Interviewer: The target is a NinX family phage protein from Paraburkholderia: MYVDELKGAWLDYWVGRAEGDSNLKMPLESAPDRKYSSDAALAKPIIDRQRIYIGSICDAELGNQSIACIGETDGRHLPLSADCFCLGDTDLEAAMRCYVYRTYGPDVA

The starting antibody Fv, with heavy (HC) and light (LC) chains each numbered sequentially, is: VH: EVQLVQSGAEVKKPGASVKVSCEASGYKYNLYLINWVRQATGQGPEWMGWMNLSSGVTGYAQKFQGRVTLTGDTSISTAYMELSSLRSEDTAVYYCARALKFVDGEYLNFFDLWGRGTLVTVSS VL: DIVMTQSPSILSASVGDRVTITCRASQTIDDKLAWYQQKPAEAPKLLIYKASILQSGVPSRFSGSGSGTEFTLTISSLQPDDFGIYYCQQGELDSPNFGQGTKVEIK

Designer: Every structure and binding effect here is predicted by computation, not measured.

Interviewer: What happens with HC N30->W and HC S55->Y?

Designer: Predicted affinity decreases sharply. Both original residues only graze target E61. The antibody now sits differently, with HC W30 against target I57 and I67, and HC Y55 against target Y53, I54, I67 and C69. The two rings may not fit the original arrangement.

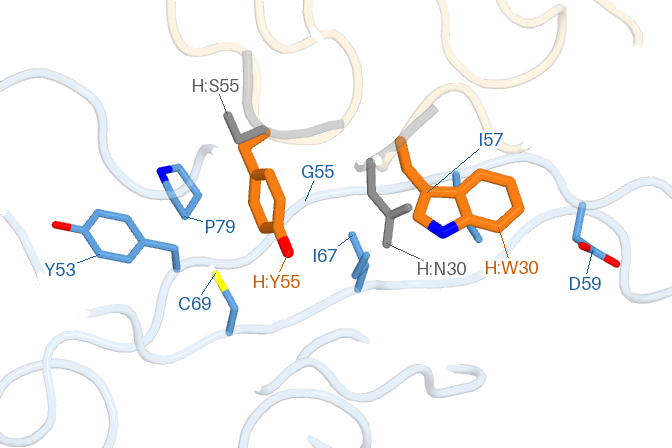
HC N30->W and S55->Y (old side chains gray, new orange) with target I57, I67 and C69 (blue), the old binder overlaid on the new pose. These views use one predicted model apiece and draw its polar contacts as dashes; the text counts only contacts that most of the models share.

Interviewer: And HC S55->Y with HC Y107->L?

Designer: Again, predicted affinity decreases steeply, and no reliable placement emerges. Leucine cannot reproduce HC Y107's side-chain hydrogen bond to target D59, though either substitution could be responsible.

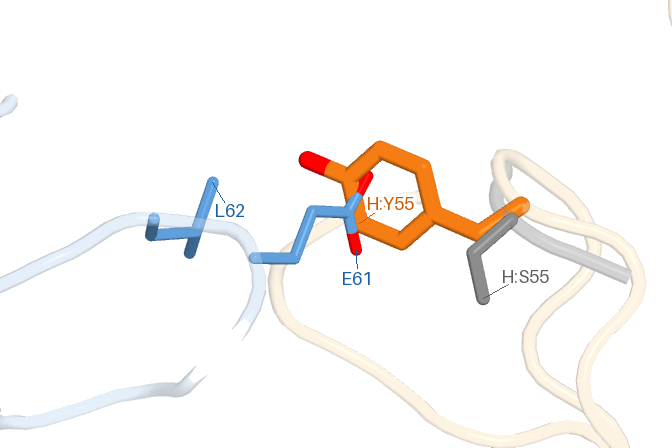
HC S55->Y near target E61 and L62, overlaid on the template's pose.

Interviewer: What about HC F102->R with LC Y49->H?

Designer: Predicted affinity is about unchanged, so the template stays. HC 102 gives up its packing on target I57, C58 and D59, while LC H49 keeps target L80 and adds a hydrogen bond to the L78 backbone. Losses and gains may cancel.

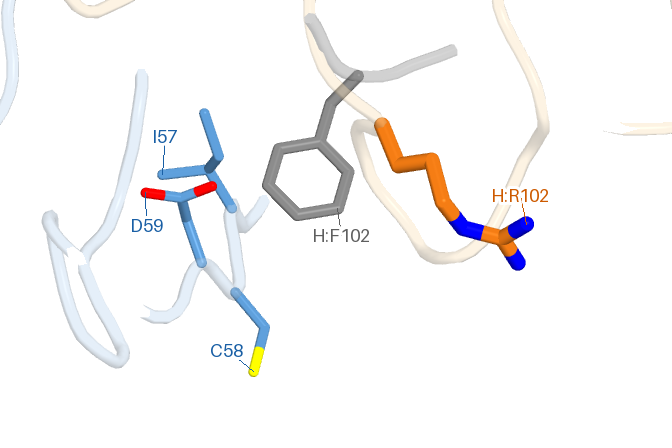
HC F102->R beside target I57, C58 and D59.

Interviewer: How do HC N30->V and LC Y49->W fare?

Designer: Predicted affinity increases, and this candidate becomes the template. HC V30 rests against target E61 and L62, which asparagine only brushed. LC W49 extends from target L80 to P79, although LC S56 loses its hydrogen bond to target E72. Fuller nonpolar contact with these loops plausibly helps.

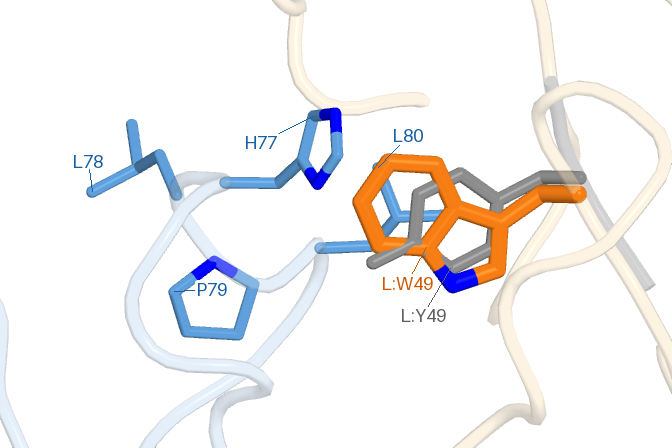
LC Y49->W along target H77 to L80.

Interviewer: Next, HC K28->N with HC V30->R?

Designer: There is a large decrease in predicted affinity. HC K28 forms a salt bridge with target D4, bonds to the F85 backbone and lies against target Y101; the shorter, neutral asparagine keeps none of this. HC R30 also surrenders the valine's packing.

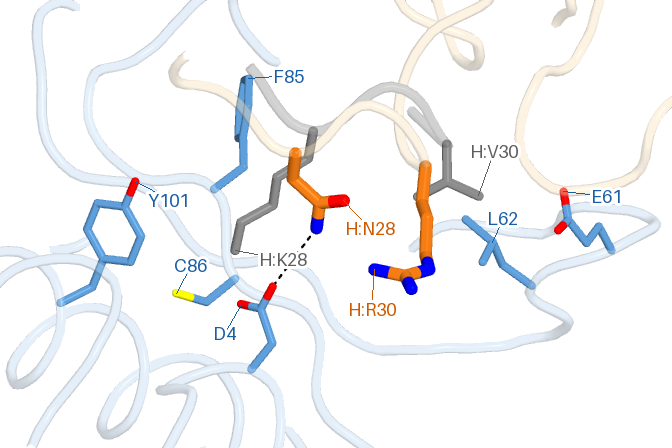
HC K28->N and V30->R with target D4, E61, L62 and F85.

Interviewer: What do HC L100->Y and HC Y107->H do?

Designer: They decrease predicted affinity greatly. HC Y100 still meets target L78, L80 and F85, but its hydroxyl may suit that greasy patch poorly. HC H107 loses the hydrogen bonds to target D59 and A60, and HC K101's salt bridge to D59 goes too.

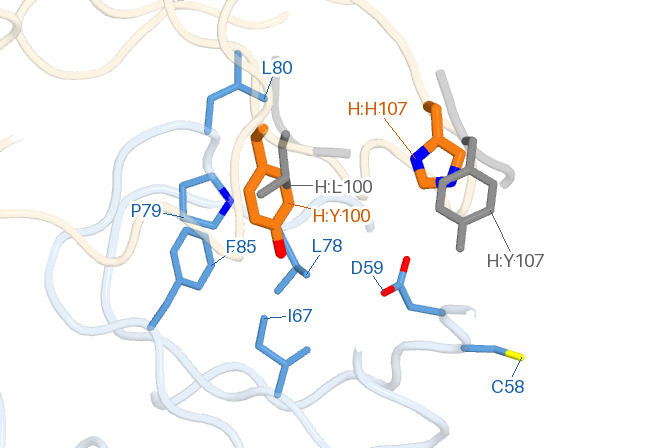
HC L100->Y and Y107->H with target D59, L78, L80 and F85.

Interviewer: And HC L100->I with LC W49->Y?

Designer: Predicted affinity decreases markedly. HC I100 holds target L78 and F85 but loses L80, perhaps because it branches nearer the backbone. The restored LC Y49 trades contact with target P79 for a hydrogen bond to the L78 backbone.

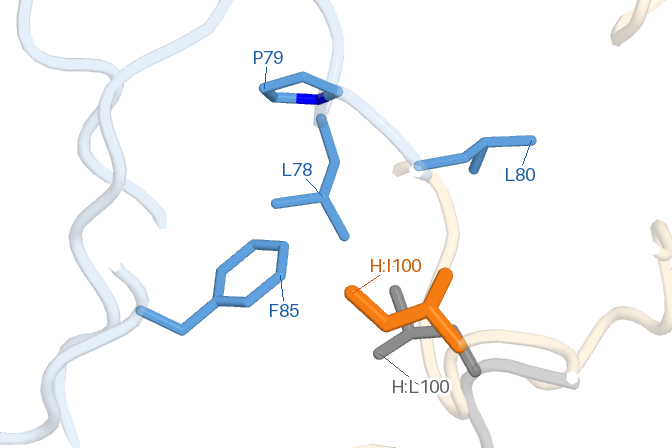
HC L100->I beside target L78, L80 and F85.

Interviewer: How about HC S54->A and HC R98->W?

Designer: This candidate's predicted affinity decreases sharply, and its placement is uncertain. Alanine lacks the hydroxyl that HC S54 offers target E61. Tryptophan may also be awkward at HC 98, where arginine only skims target S81.

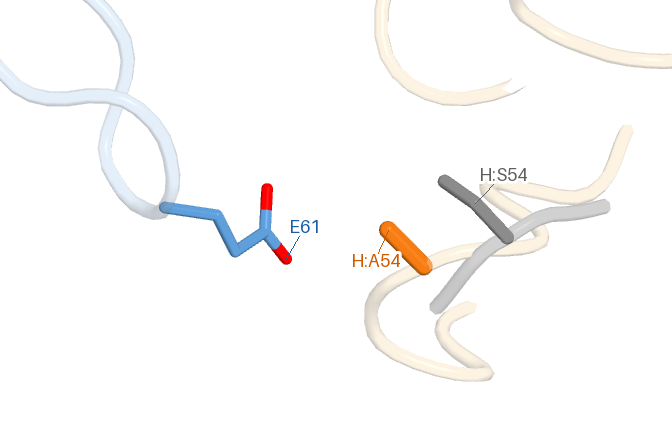
HC S54->A beside target E61.

Interviewer: What follows from HC Y32->R with LC I53->L?

Designer: A steep decrease in predicted affinity, with no dependable structure. In the template, HC Y32 bonds to the target's L80 backbone and LC I53 leans on target H77. Disturbing either could matter.

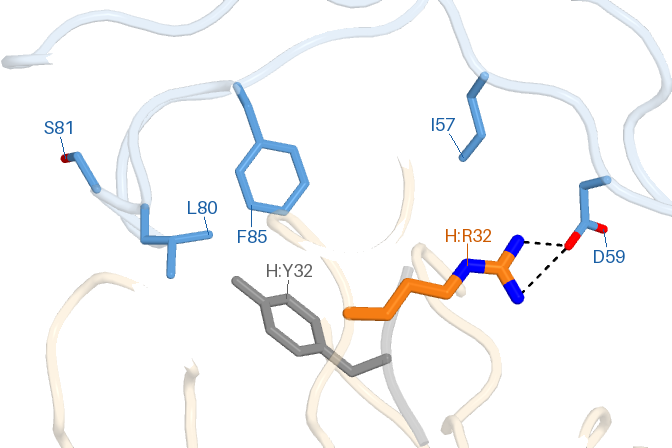
HC Y32->R near target L80, S81 and F85.

Interviewer: And HC V57->D with HC L100->F?

Designer: Predicted affinity increases, so both enter the template. HC F100 meets the same target L78, L80 and F85, possibly filling that patch better. HC D104 gains a hydrogen bond to target H77, while HC K101 loses its bridge to target D59. HC 57 makes no lasting contact before or after, but could still contribute.

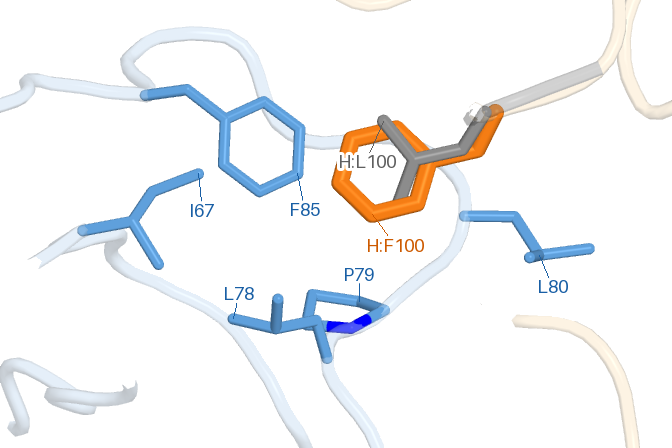
HC L100->F among target I67, L78, L80 and F85.

Interviewer: What about HC L31->F with HC F100->L?

Designer: Predicted affinity holds roughly level, and the template is kept. HC F31 reaches beyond target F85 to L62, I67 and L87, while HC L100 lets go of target L78. A ring gained at one position may offset a ring lost at the other.

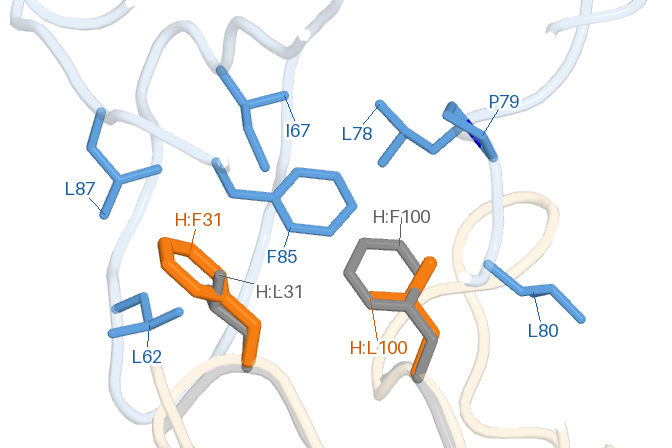
HC L31->F and F100->L with target L62, L78, F85 and L87.

Interviewer: How do HC K28->H and HC F100->Y compare?

Designer: Predicted affinity decreases greatly, with no trustworthy pose. Histidine, shorter and mostly neutral, probably cannot replace lysine's salt bridge to target D4, and tyrosine again brings a hydroxyl to a hydrophobic position.

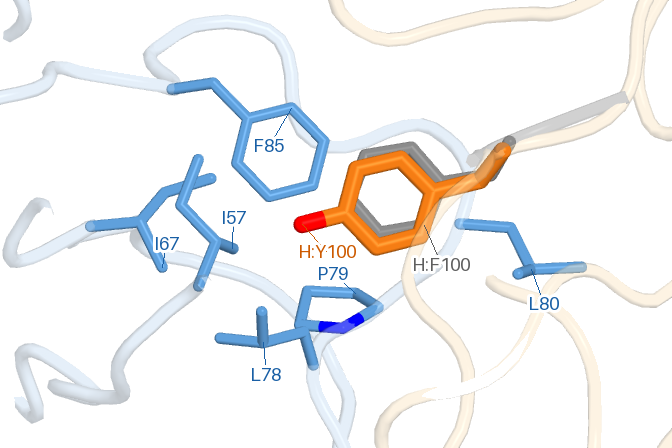
HC F100->Y near target L78, L80 and F85.

Interviewer: And HC S54->R with HC R98->L?

Designer: The decrease in predicted affinity is large. Despite its opposite charge, HC R54 hardly meets target E61, suggesting that serine's small size matters for the hydrogen bond. HC L98 loses arginine's faint contacts, and HC Y32 no longer bonds to the target's L80 backbone.

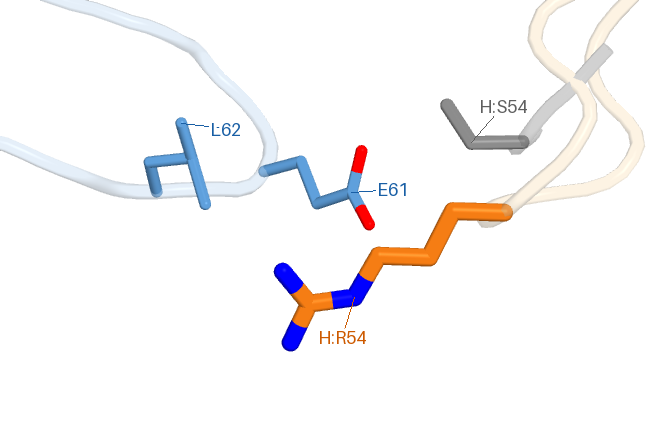
HC S54->R beside target E61 and L62.

Interviewer: What happens with HC K28->G and HC F100->V?

Designer: Predicted affinity decreases heavily, and the complex is not reliably placed. Glycine has no side chain to reach target D4, and valine likely covers less of target L78, L80 and F85.

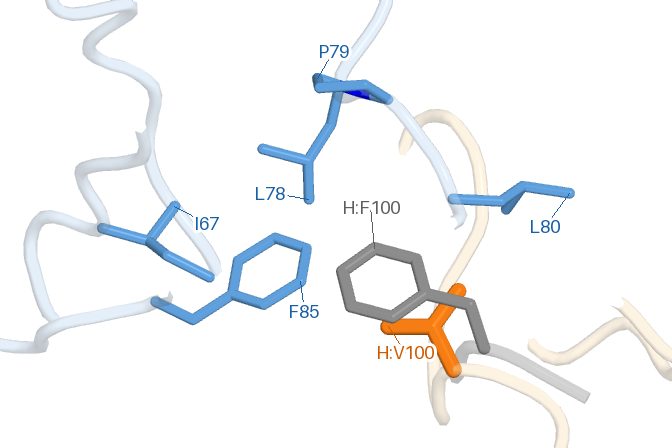
HC F100->V near target L78, L80 and F85.

Interviewer: And HC Y29->K with HC N52->S?

Designer: Here predicted affinity increases, giving a new template. HC 29 has no stable target contact either way, and HC S52 loses asparagine's hydrogen bond to target E61, so the local contacts don't explain it. The benefit may be indirect: HC K101 regains its bridge to target D59, and HC Y107 its bond to the target's A60 backbone.

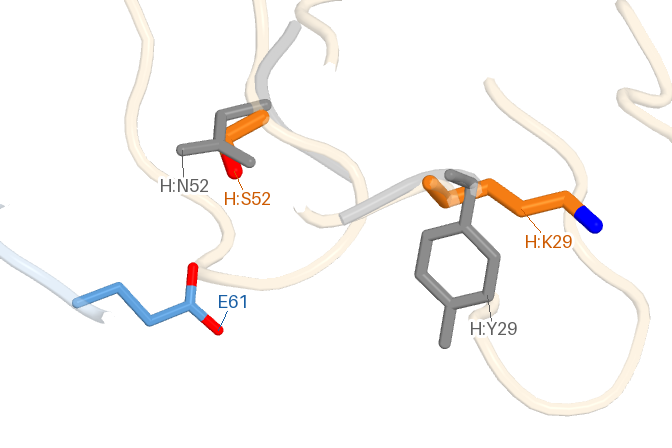
HC Y29->K and N52->S with target E61.

Interviewer: What about HC Y32->G and HC F100->S?

Designer: Predicted affinity decreases drastically, leaving no credible pose. Removing both rings presumably costs the hydrogen bond to the target's L80 backbone and the hydrophobic packing around it.

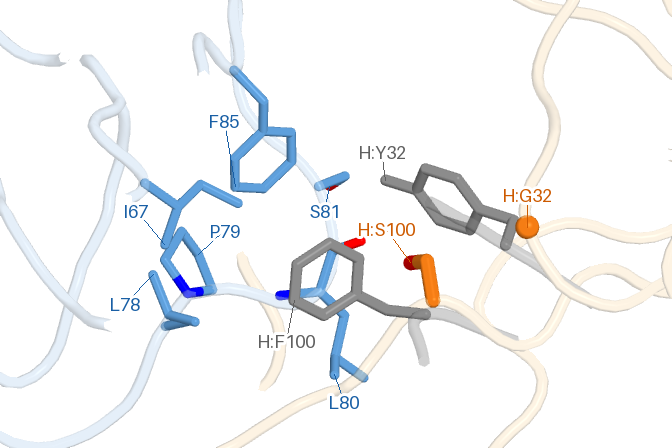
HC Y32->G and F100->S near target L78, L80 and F85, overlaid on the template's pose.

Interviewer: Which candidate comes out best overall?

Designer: The one carrying HC Y29->K, N30->V, N52->S, V57->D and L100->F, plus LC Y49->W. Its predicted affinity is far above the start's, and its interface is modelled with confidence.

Its sequence is: VH: EVQLVQSGAEVKKPGASVKVSCEASGYKKVLYLINWVRQATGQGPEWMGWMSLSSGDTGYAQKFQGRVTLTGDTSISTAYMELSSLRSEDTAVYYCARAFKFVDGEYLNFFDLWGRGTLVTVSS VL: DIVMTQSPSILSASVGDRVTITCRASQTIDDKLAWYQQKPAEAPKLLIWKASILQSGVPSRFSGSGSGTEFTLTISSLQPDDFGIYYCQQGELDSPNFGQGTKVEIK

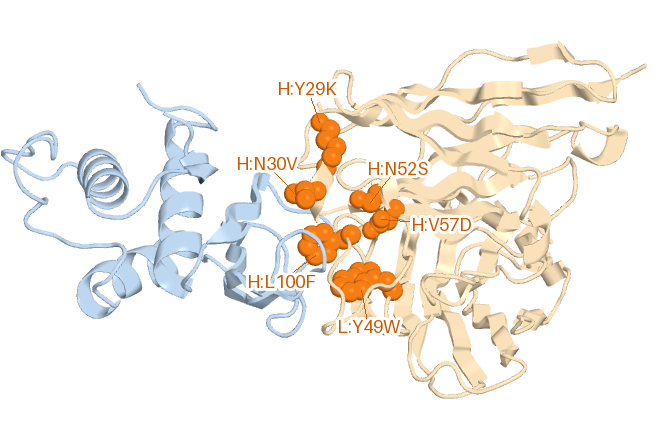
The final complex, target pale blue and binder pale orange, with substituted side chains as orange spheres.

Interviewer: So what does this target want from a binder?

Designer: The predictions favor hydrophobic cover for target L78, L80 and F85, with phenylalanine at HC 100, flanked by tryptophan at LC 49 and leucine or phenylalanine at HC 31. Compact HC V30 suits target L62. The target's acidic residues want matching partners: HC K28 for D4, HC K101 for D59 and E61, HC Y107 for D59, and small HC S54 for E61. HC Y32 supplies a hydrogen bond to the target's L80 backbone.

They disfavor replacing HC K28, Y32, S54, R98 or Y107, putting tryptophan or arginine at HC 30 or tyrosine at HC 55, and using hydroxyl-bearing or beta-branched residues at HC 100. Because the substitutions all come in pairs, each single-position preference remains an inference.